The target was the transcriptional regulatory protein DegU from Amycolatopsis.

Target sequence: MNNSIGSSETAARASVAVAVHSSDVMSKLGMTRLLAAERRFKLLTEASEFAAADVILLIEESVRGETLALPERIRAASPLKTPPRCVIVADDCPESLLLPAIGCGLAALLPRGEIDTGALIRTIAGVSRGAVDLPPPLQACLLAELDRVVNEVLKPRGIMLSGVSAREREVLRLLAEGCDTDEIAAELVYSRSLIKNIIREVMDRYGLRNRSHAVAYAIRRGII

Starting nanobody, numbered sequentially along the chain: QVQLQESGGGLVQPGGSLRLSCAASGFTFKNNLMYWVRQAPEKGLEWVSTIKGMLDKIYYKDSVKGRFTVSRDNAKNTLYLQMNSLKPEDAAQYYCATLLVSEEDVRDYRGQGTQVTVSS

Here is the predicted structure of the unmutated complex.
Amino acid sequence: MNNSIGSSETAARASVAVAVHSSDVMSKLGMTRLLAAERRFKLLTEASEFAAADVILLIEESVRGETLALPERIRAASPLKTPPRCVIVADDCPESLLLPAIGCGLAALLPRGEIDTGALIRTIAGVSRGAVDLPPPLQACLLAELDRVVNEVLKPRGIMLSGVSAREREVLRLLAEGCDTDEIAAELVYSRSLIKNIIREVMDRYGLRNRSHAVAYAIRRGII
Amino acid sequence: QVQLQESGGGLVQPGGSLRLSCAASGFTFKNNLMYWVRQAPEKGLEWVSTIKGMLDKIYYKDSVKGRFTVSRDNAKNTLYLQMNSLKPEDAAQYYCATLLVSEEDVRDYRGQGTQVTVSS
């Protein structure tokens, strides 16, 4: 949850922290110089600063597994709901690395030879606000993988795209049958604390005021 | 050696205030992301607030927004959490933390914590 307080859209100070990283020092320096005039960006060029980045810009001739390692570790360790996102500028990204790159927070993949500074600046700024700019083949790959995961991984495990797990659904179903927390705990062989936490998490997720509201919501949405 | 030491916890009544402090050493304080997490009995570790070092961007968990204020004093290498309008659900062990990055490693560090108790 961001808590930026309303200020002028044309503020003179930087509003986006951009980490600039490359395995090639000259590419890093060239990109840093290219972006230096953009007042919206605070450029971060030392790895020790990258945890503070909003966007990590990676510049490579070809994406390799080691290219993705640092951003992945930062994202995994980050306490934020919105860890840094990646923009990759590269001539080549092996197909085997496209899905791993999504795990690193890939939001844009741009070719080195076709990029101009204005387009790059717009891409970085857009990514900092949640935009995505992926090549169409990668988009198709991601949709195919999502379909496979839903049908081959989630559905066999009873996980539905309703946003409610199988465990949460069973708790809601027993609530709708009139069971209290102790009865639900006994039926599902869980602790009373776990049942209470499940109910609270579902109510918080959907802004529901009480258990009756949660049951009504679940019925109306076809969750149970 | 990275060290984080929290202080300022204690017992307060509902609606009361506390100010937590975190003394930091062993890393470049002003450039790093600093954050607060808390752990209540029978609950997991819960993120509370973050301050990013380079642009001082501040983020709060929704339930504390408007009541808690994170800040820092770079001259004293100290992170603060001002907690106002405290509620029973805010009672927890509070930890100050940082995320340190090198080219080879990403590691998080946190202190020993300080206890906040909210009761009649």

All structures and effects on binding described here were computed predictions, not measurements.

The first design combined M54->E and K57->H in CDR2. M54 had rested against target K42, while K57 had formed a salt bridge with target D54 and a hydrogen bond to the backbone of target S15. The predicted effect was strongly unfavorable for binding. No reliable pose emerged, and the two mutations could not be judged separately.

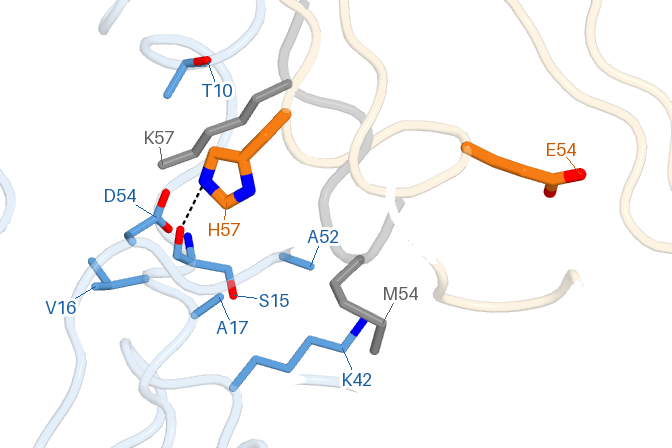
M54->E and K57->H near target S15, K42 and D54, with old side chains gray, new ones orange and target residues blue. Each close-up shows one of several predicted models, with close polar atoms joined by dashes; a bond that most other predictions lack is treated as absent in the text.

The second design carried E103->D and V106->I in CDR3. E103 had grazed target A47, and V106 had lain against target R73 and I74. This variant was predicted to bind far worse than the parent sequence. It could not be placed with confidence, although both mutations were chemically conservative.

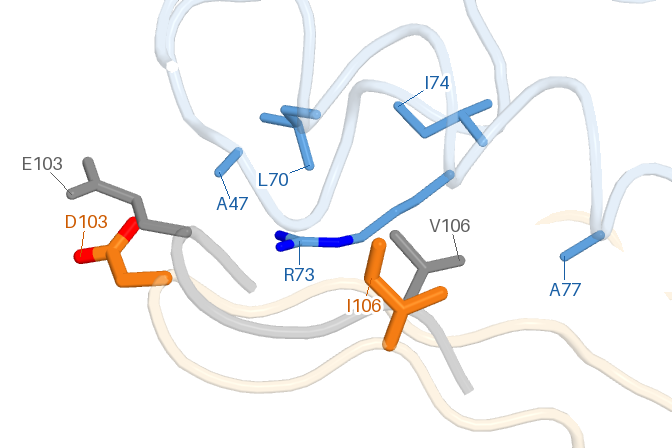
E103->D and V106->I near target A47, R73 and I74.

Next came Y35->L, G53->S, M54->F and S102->D. Y35 had contacted target P79 and M54 target K42, while G53 had brushed target A52 and S102 target A47 and L70. Relative to the parent sequence, the set was predicted to benefit binding, and it was carried forward. The pose shifted: L35 stayed on target P79, F54 spread across target A14 to A17 and K42, and binder K30 and N31 gained hydrogen bonds to target K42, with N31 also bonding to target E49. These gains may have outweighed contacts lost by binder L33, K52 and L55.

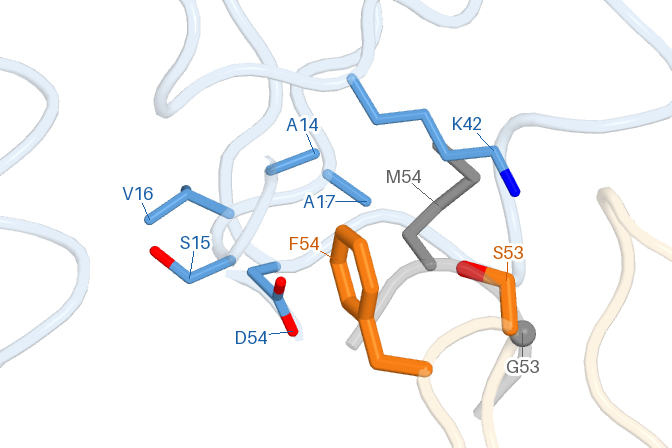
M54->F and G53->S near target A14 to A17 and K42.

D105->G removed a CDR3 side chain that had only skimmed target R73. Given this mutation, the binder was expected to bind far worse. No dependable complex was obtained. Glycine may have loosened the loop or cost it a charge attraction to the arginine.

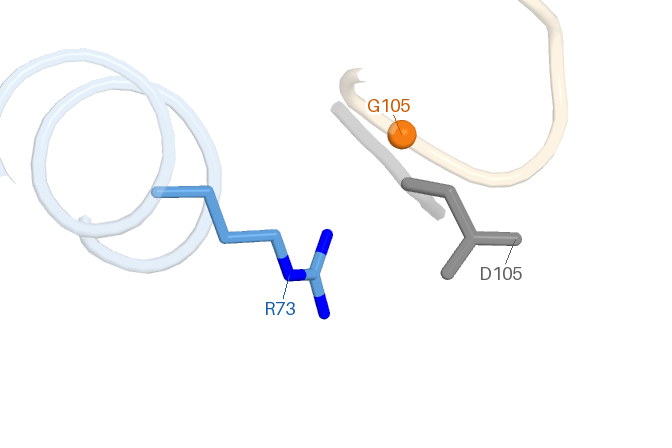
D105->G beside target R73.

L35->Y restored the starting tyrosine in CDR1, where leucine had sat against target P79. The computed effect on binding was unfavorable. Tyrosine still reached the proline, and binder V101 gained target A47, but binder V106 lost target A77. The smaller leucine probably let the binder seat better.

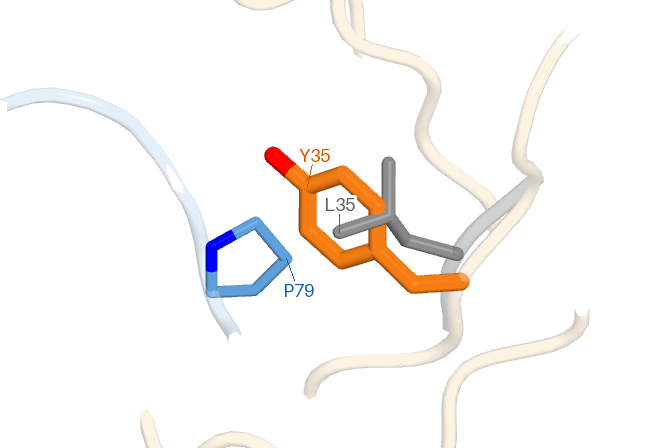
L35->Y beside target P79.

K57->H was then tried alone, replacing the lysine that had bonded to target D54 and the backbone of target S15. This variant was predicted to bind about the same, and the parent sequence stayed. Histidine kept the hydrogen bond but lost the salt bridge, which therefore seemed dispensable here. That cast suspicion on M54->E in the first design, though the background differed.

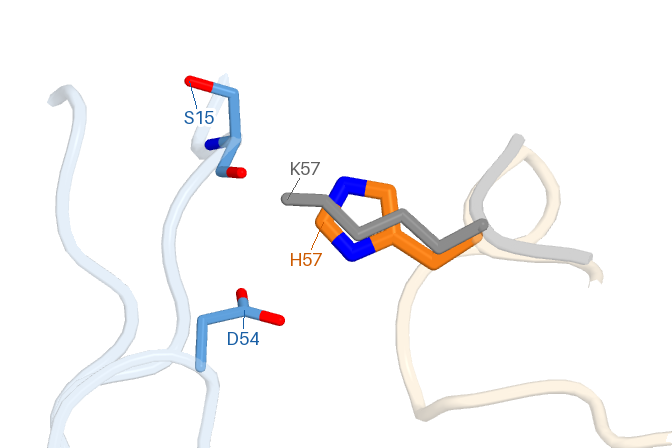
K57->H beside target S15 and D54.

The next design grouped T28->D, N32->D, L33->A and L100->I. N32 and, more faintly, T28 had touched target E49, L33 had met target A52, and L100 had grazed target S48. Against the parent sequence, the group was predicted to be highly detrimental to binding. It gave no trustworthy pose. Two new carboxylates near target E49 could have been repelled, but the other mutations may also have mattered.

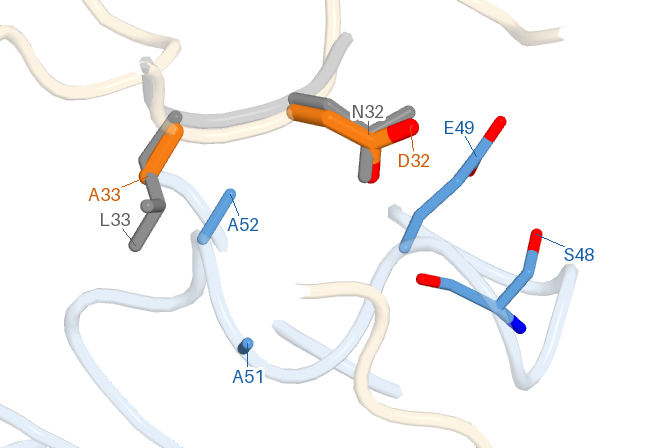
L33->A and N32->D near target S48, E49, A51 and A52.

S53->E was paired with K57->R. S53 had lightly touched target A17 and K42, and K57 had engaged target S15 and D54. With these mutations, the binder was expected to bind much more weakly. Its placement was uncertain. Arginine preserved the positive charge, leaving added bulk or the new acid as possible causes.

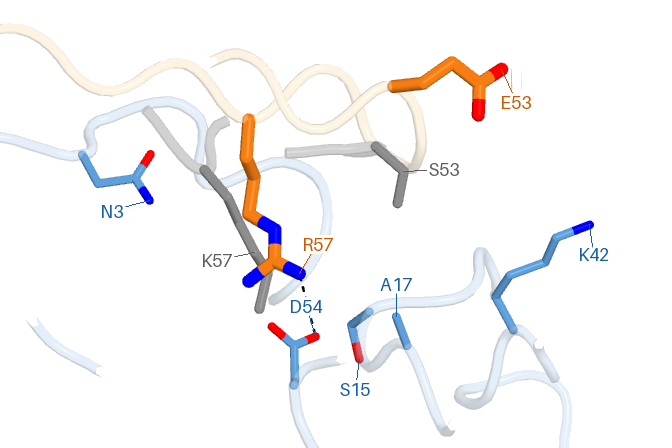
K57->R and S53->E near target S15, A17, K42 and D54.

T50->S and L99->P altered residues that had leaned on target L80 and A77, respectively. The modelled effect on binding was sharply unfavorable. No convincing complex formed. Proline could have distorted the CDR3 backbone, while serine offered one less methyl group for packing.

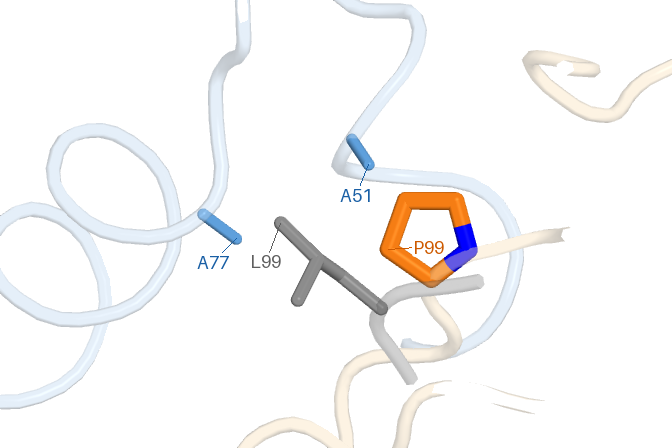
L99->P near target A51 and A77.

F54->M came with D108->K. F54 had covered target A14 to A17 and K42, whereas D108 had made no lasting contact. This variant was predicted to bind better and became the parent sequence. Methionine retained target A14, S15 and K42, binder K52 regained target A52, and K108 found no steady partner. The contacts did not explain the gain or show which mutation produced it.

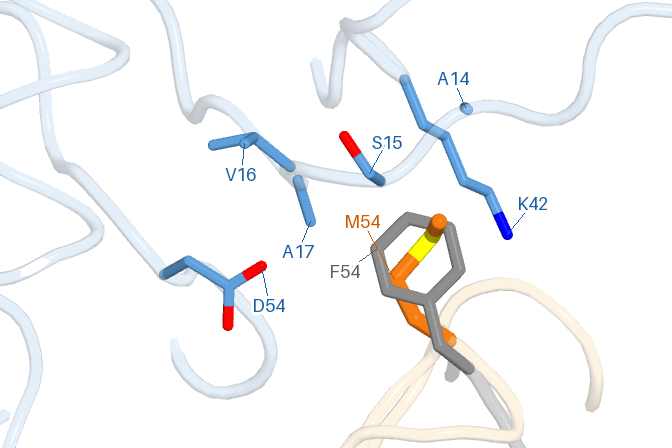
F54->M near target A14 to A17 and K42.

Y59->F removed the hydroxyl from a CDR2 ring that had rested on target L80. Compared with the parent sequence, it was predicted to harm binding severely. No pose was reliable enough to interpret. The hydroxyl appeared to matter, although the tyrosine's packing contact did not reveal why.

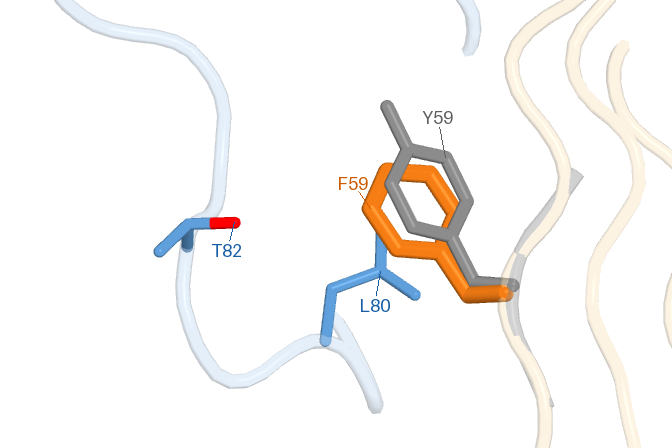
Y59->F near target L80 and T82.

K57->E and L100->N changed the lysine bonded to target S15 and D54 and a leucine that had brushed target S48. Given both, the binder was expected to bind far worse. It had no well-defined position on the target. Repulsion between E57 and target D54 was a plausible cause, but that mutation was not isolated.

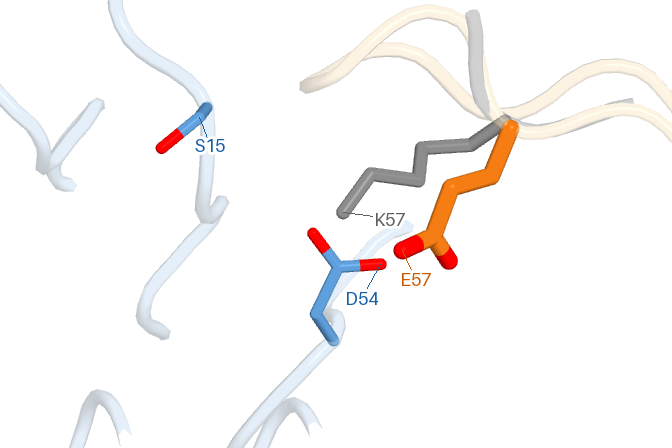
K57->E beside target S15 and D54.

Another design joined N32->H, L55->G, L99->I and L100->I. N32 had contacted target E49, and L55 had no steady partner. L99 had skimmed target S48, A51, A77 and P79, and L100 only S48. The predicted effect was unfavorable for binding. H32 hydrogen-bonded to the backbone of target S48, I99 and binder V101 met target A51, and I100 met target S48, while binder K52 lost target A52. These mostly added contacts did not account for the decline.

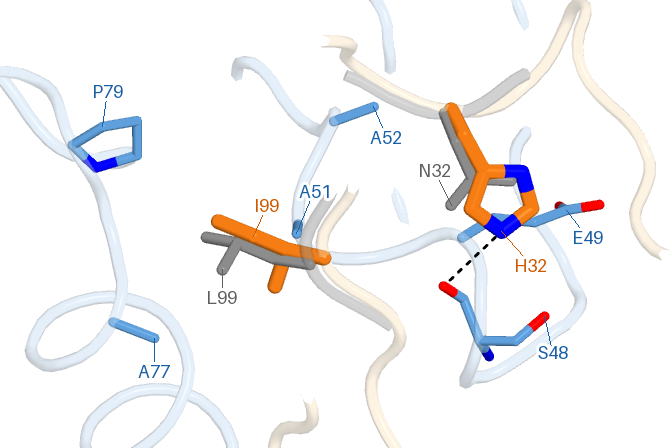
L99->I and N32->H near target S48, E49, A51 and A77.

L99->I was next made alone, replacing the leucine loosely held among target S48, A51, A77 and P79. This variant was predicted to bind far worse. Yet isoleucine settled against target A51 and A77, and binder V101 gained target F50. Branching close to the backbone may have strained CDR3 in a way the contacts did not show.

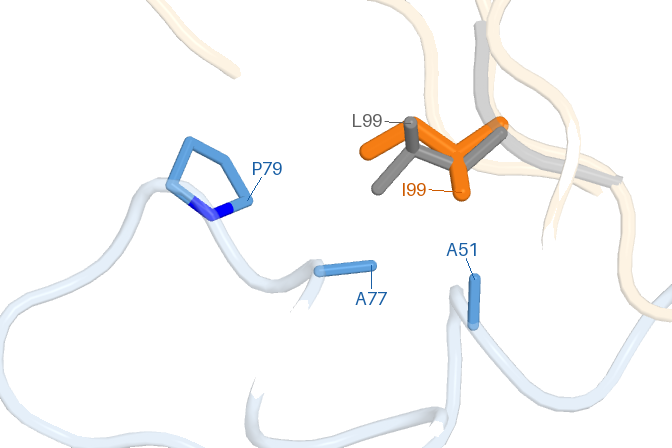
L99->I near target A51, A77 and P79.

N32->H was also made alone, at the CDR1 asparagine that had lain against target E49. Relative to the parent sequence, it was predicted to help binding, and it was kept. Histidine held that contact and hydrogen-bonded to both the backbone and side chain of target S48. Binder L100 gained target S48 and binder V101 gained target F50 and A51, though binder K52 lost target A52. The polar ring probably anchored this target helix more firmly against both loops.

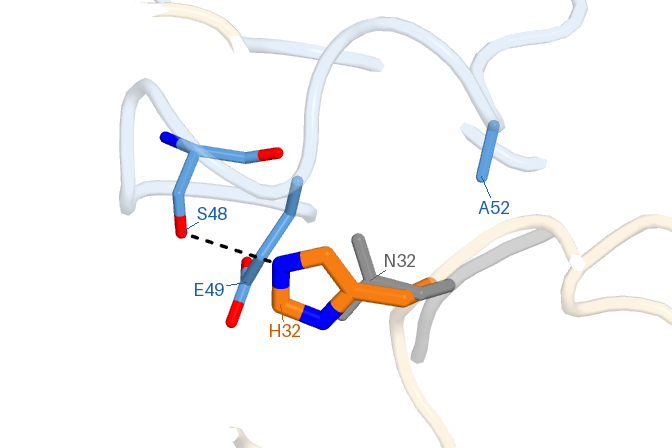
N32->H near target S48, E49 and A52.

H32->N, M54->A, E103->D and D105->G followed together. H32 had engaged target S48 and E49, and M54 target A14, S15 and K42. The E103 backbone had hydrogen-bonded to target R73, which D105 had grazed. With all four, the binder was expected to bind much worse. No credible pose remained. Earlier single mutations had favored H32 over asparagine and D105 over glycine, so several losses may have added up.

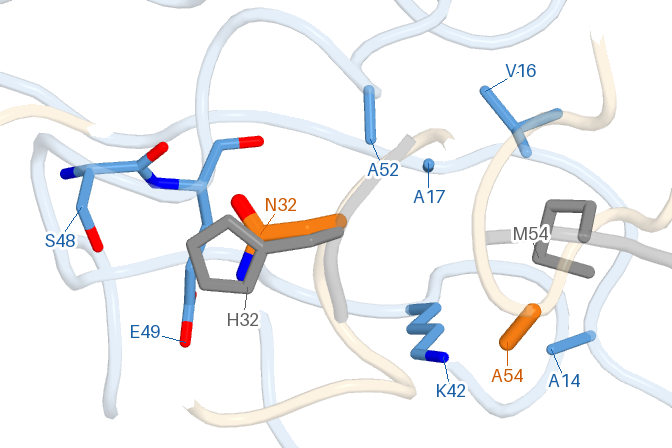
M54->A and H32->N near target A14, K42, S48 and E49.

L99->Q put a polar side chain where leucine had by then rested on target A51. The computed effect was favorable for binding, and the mutation was retained. Glutamine hydrogen-bonded to the backbone of target A77, and binder framework residue W47 gained target L80. Its flexible amide seemed suited to a backbone group that leucine could not bond with.

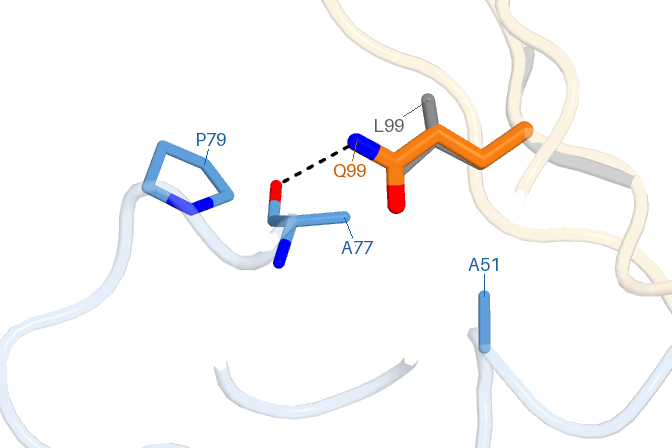
L99->Q near target A51, A77 and P79.

That design was the best overall and was predicted to bind far better than the start, with a confidently modelled interface. It carried N32->H, Y35->L, G53->S, L99->Q, S102->D and D108->K, with position 54 back at methionine.

Final sequence: QVQLQESGGGLVQPGGSLRLSCAASGFTFKNHLMLWVRQAPEKGLEWVSTIKSMLDKIYYKDSVKGRFTVSRDNAKNTLYLQMNSLKPEDAAQYYCATQLVDEEDVRKYRGQGTQVTVSS

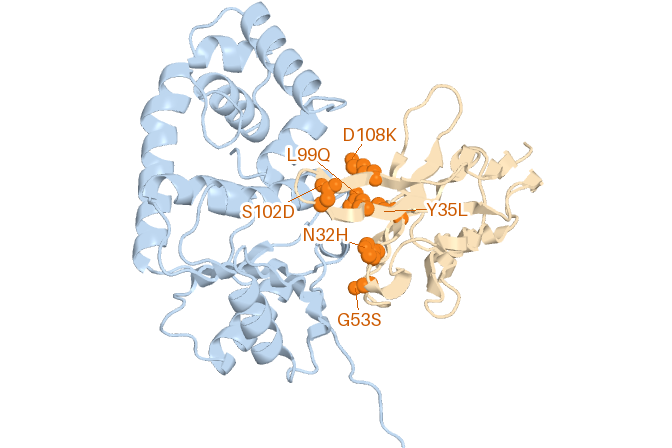
The final complex, with the target pale blue, the binder pale orange and side chains that differ from the start as orange spheres.

Overall, the predictions favored hydrogen-bonding side chains at three binder positions: N31 for target K42 and E49, H32 for target S48, and Q99 for the backbone of target A77. Binder K52 and K57 supplied positive charge beside target D54, although histidine was tolerated at 57. Nonpolar packing came from binder L35, W47 and Y59 around target P79 and L80, binder M54 against target A14, S15 and K42, and binder L33, V101 and V106 along the target helices. The predictions argued against tyrosine at binder position 35, phenylalanine at 59, isoleucine at 99 and glycine at 105. New acids in CDR1 or CDR2 also looked risky, though they were only tried in combination.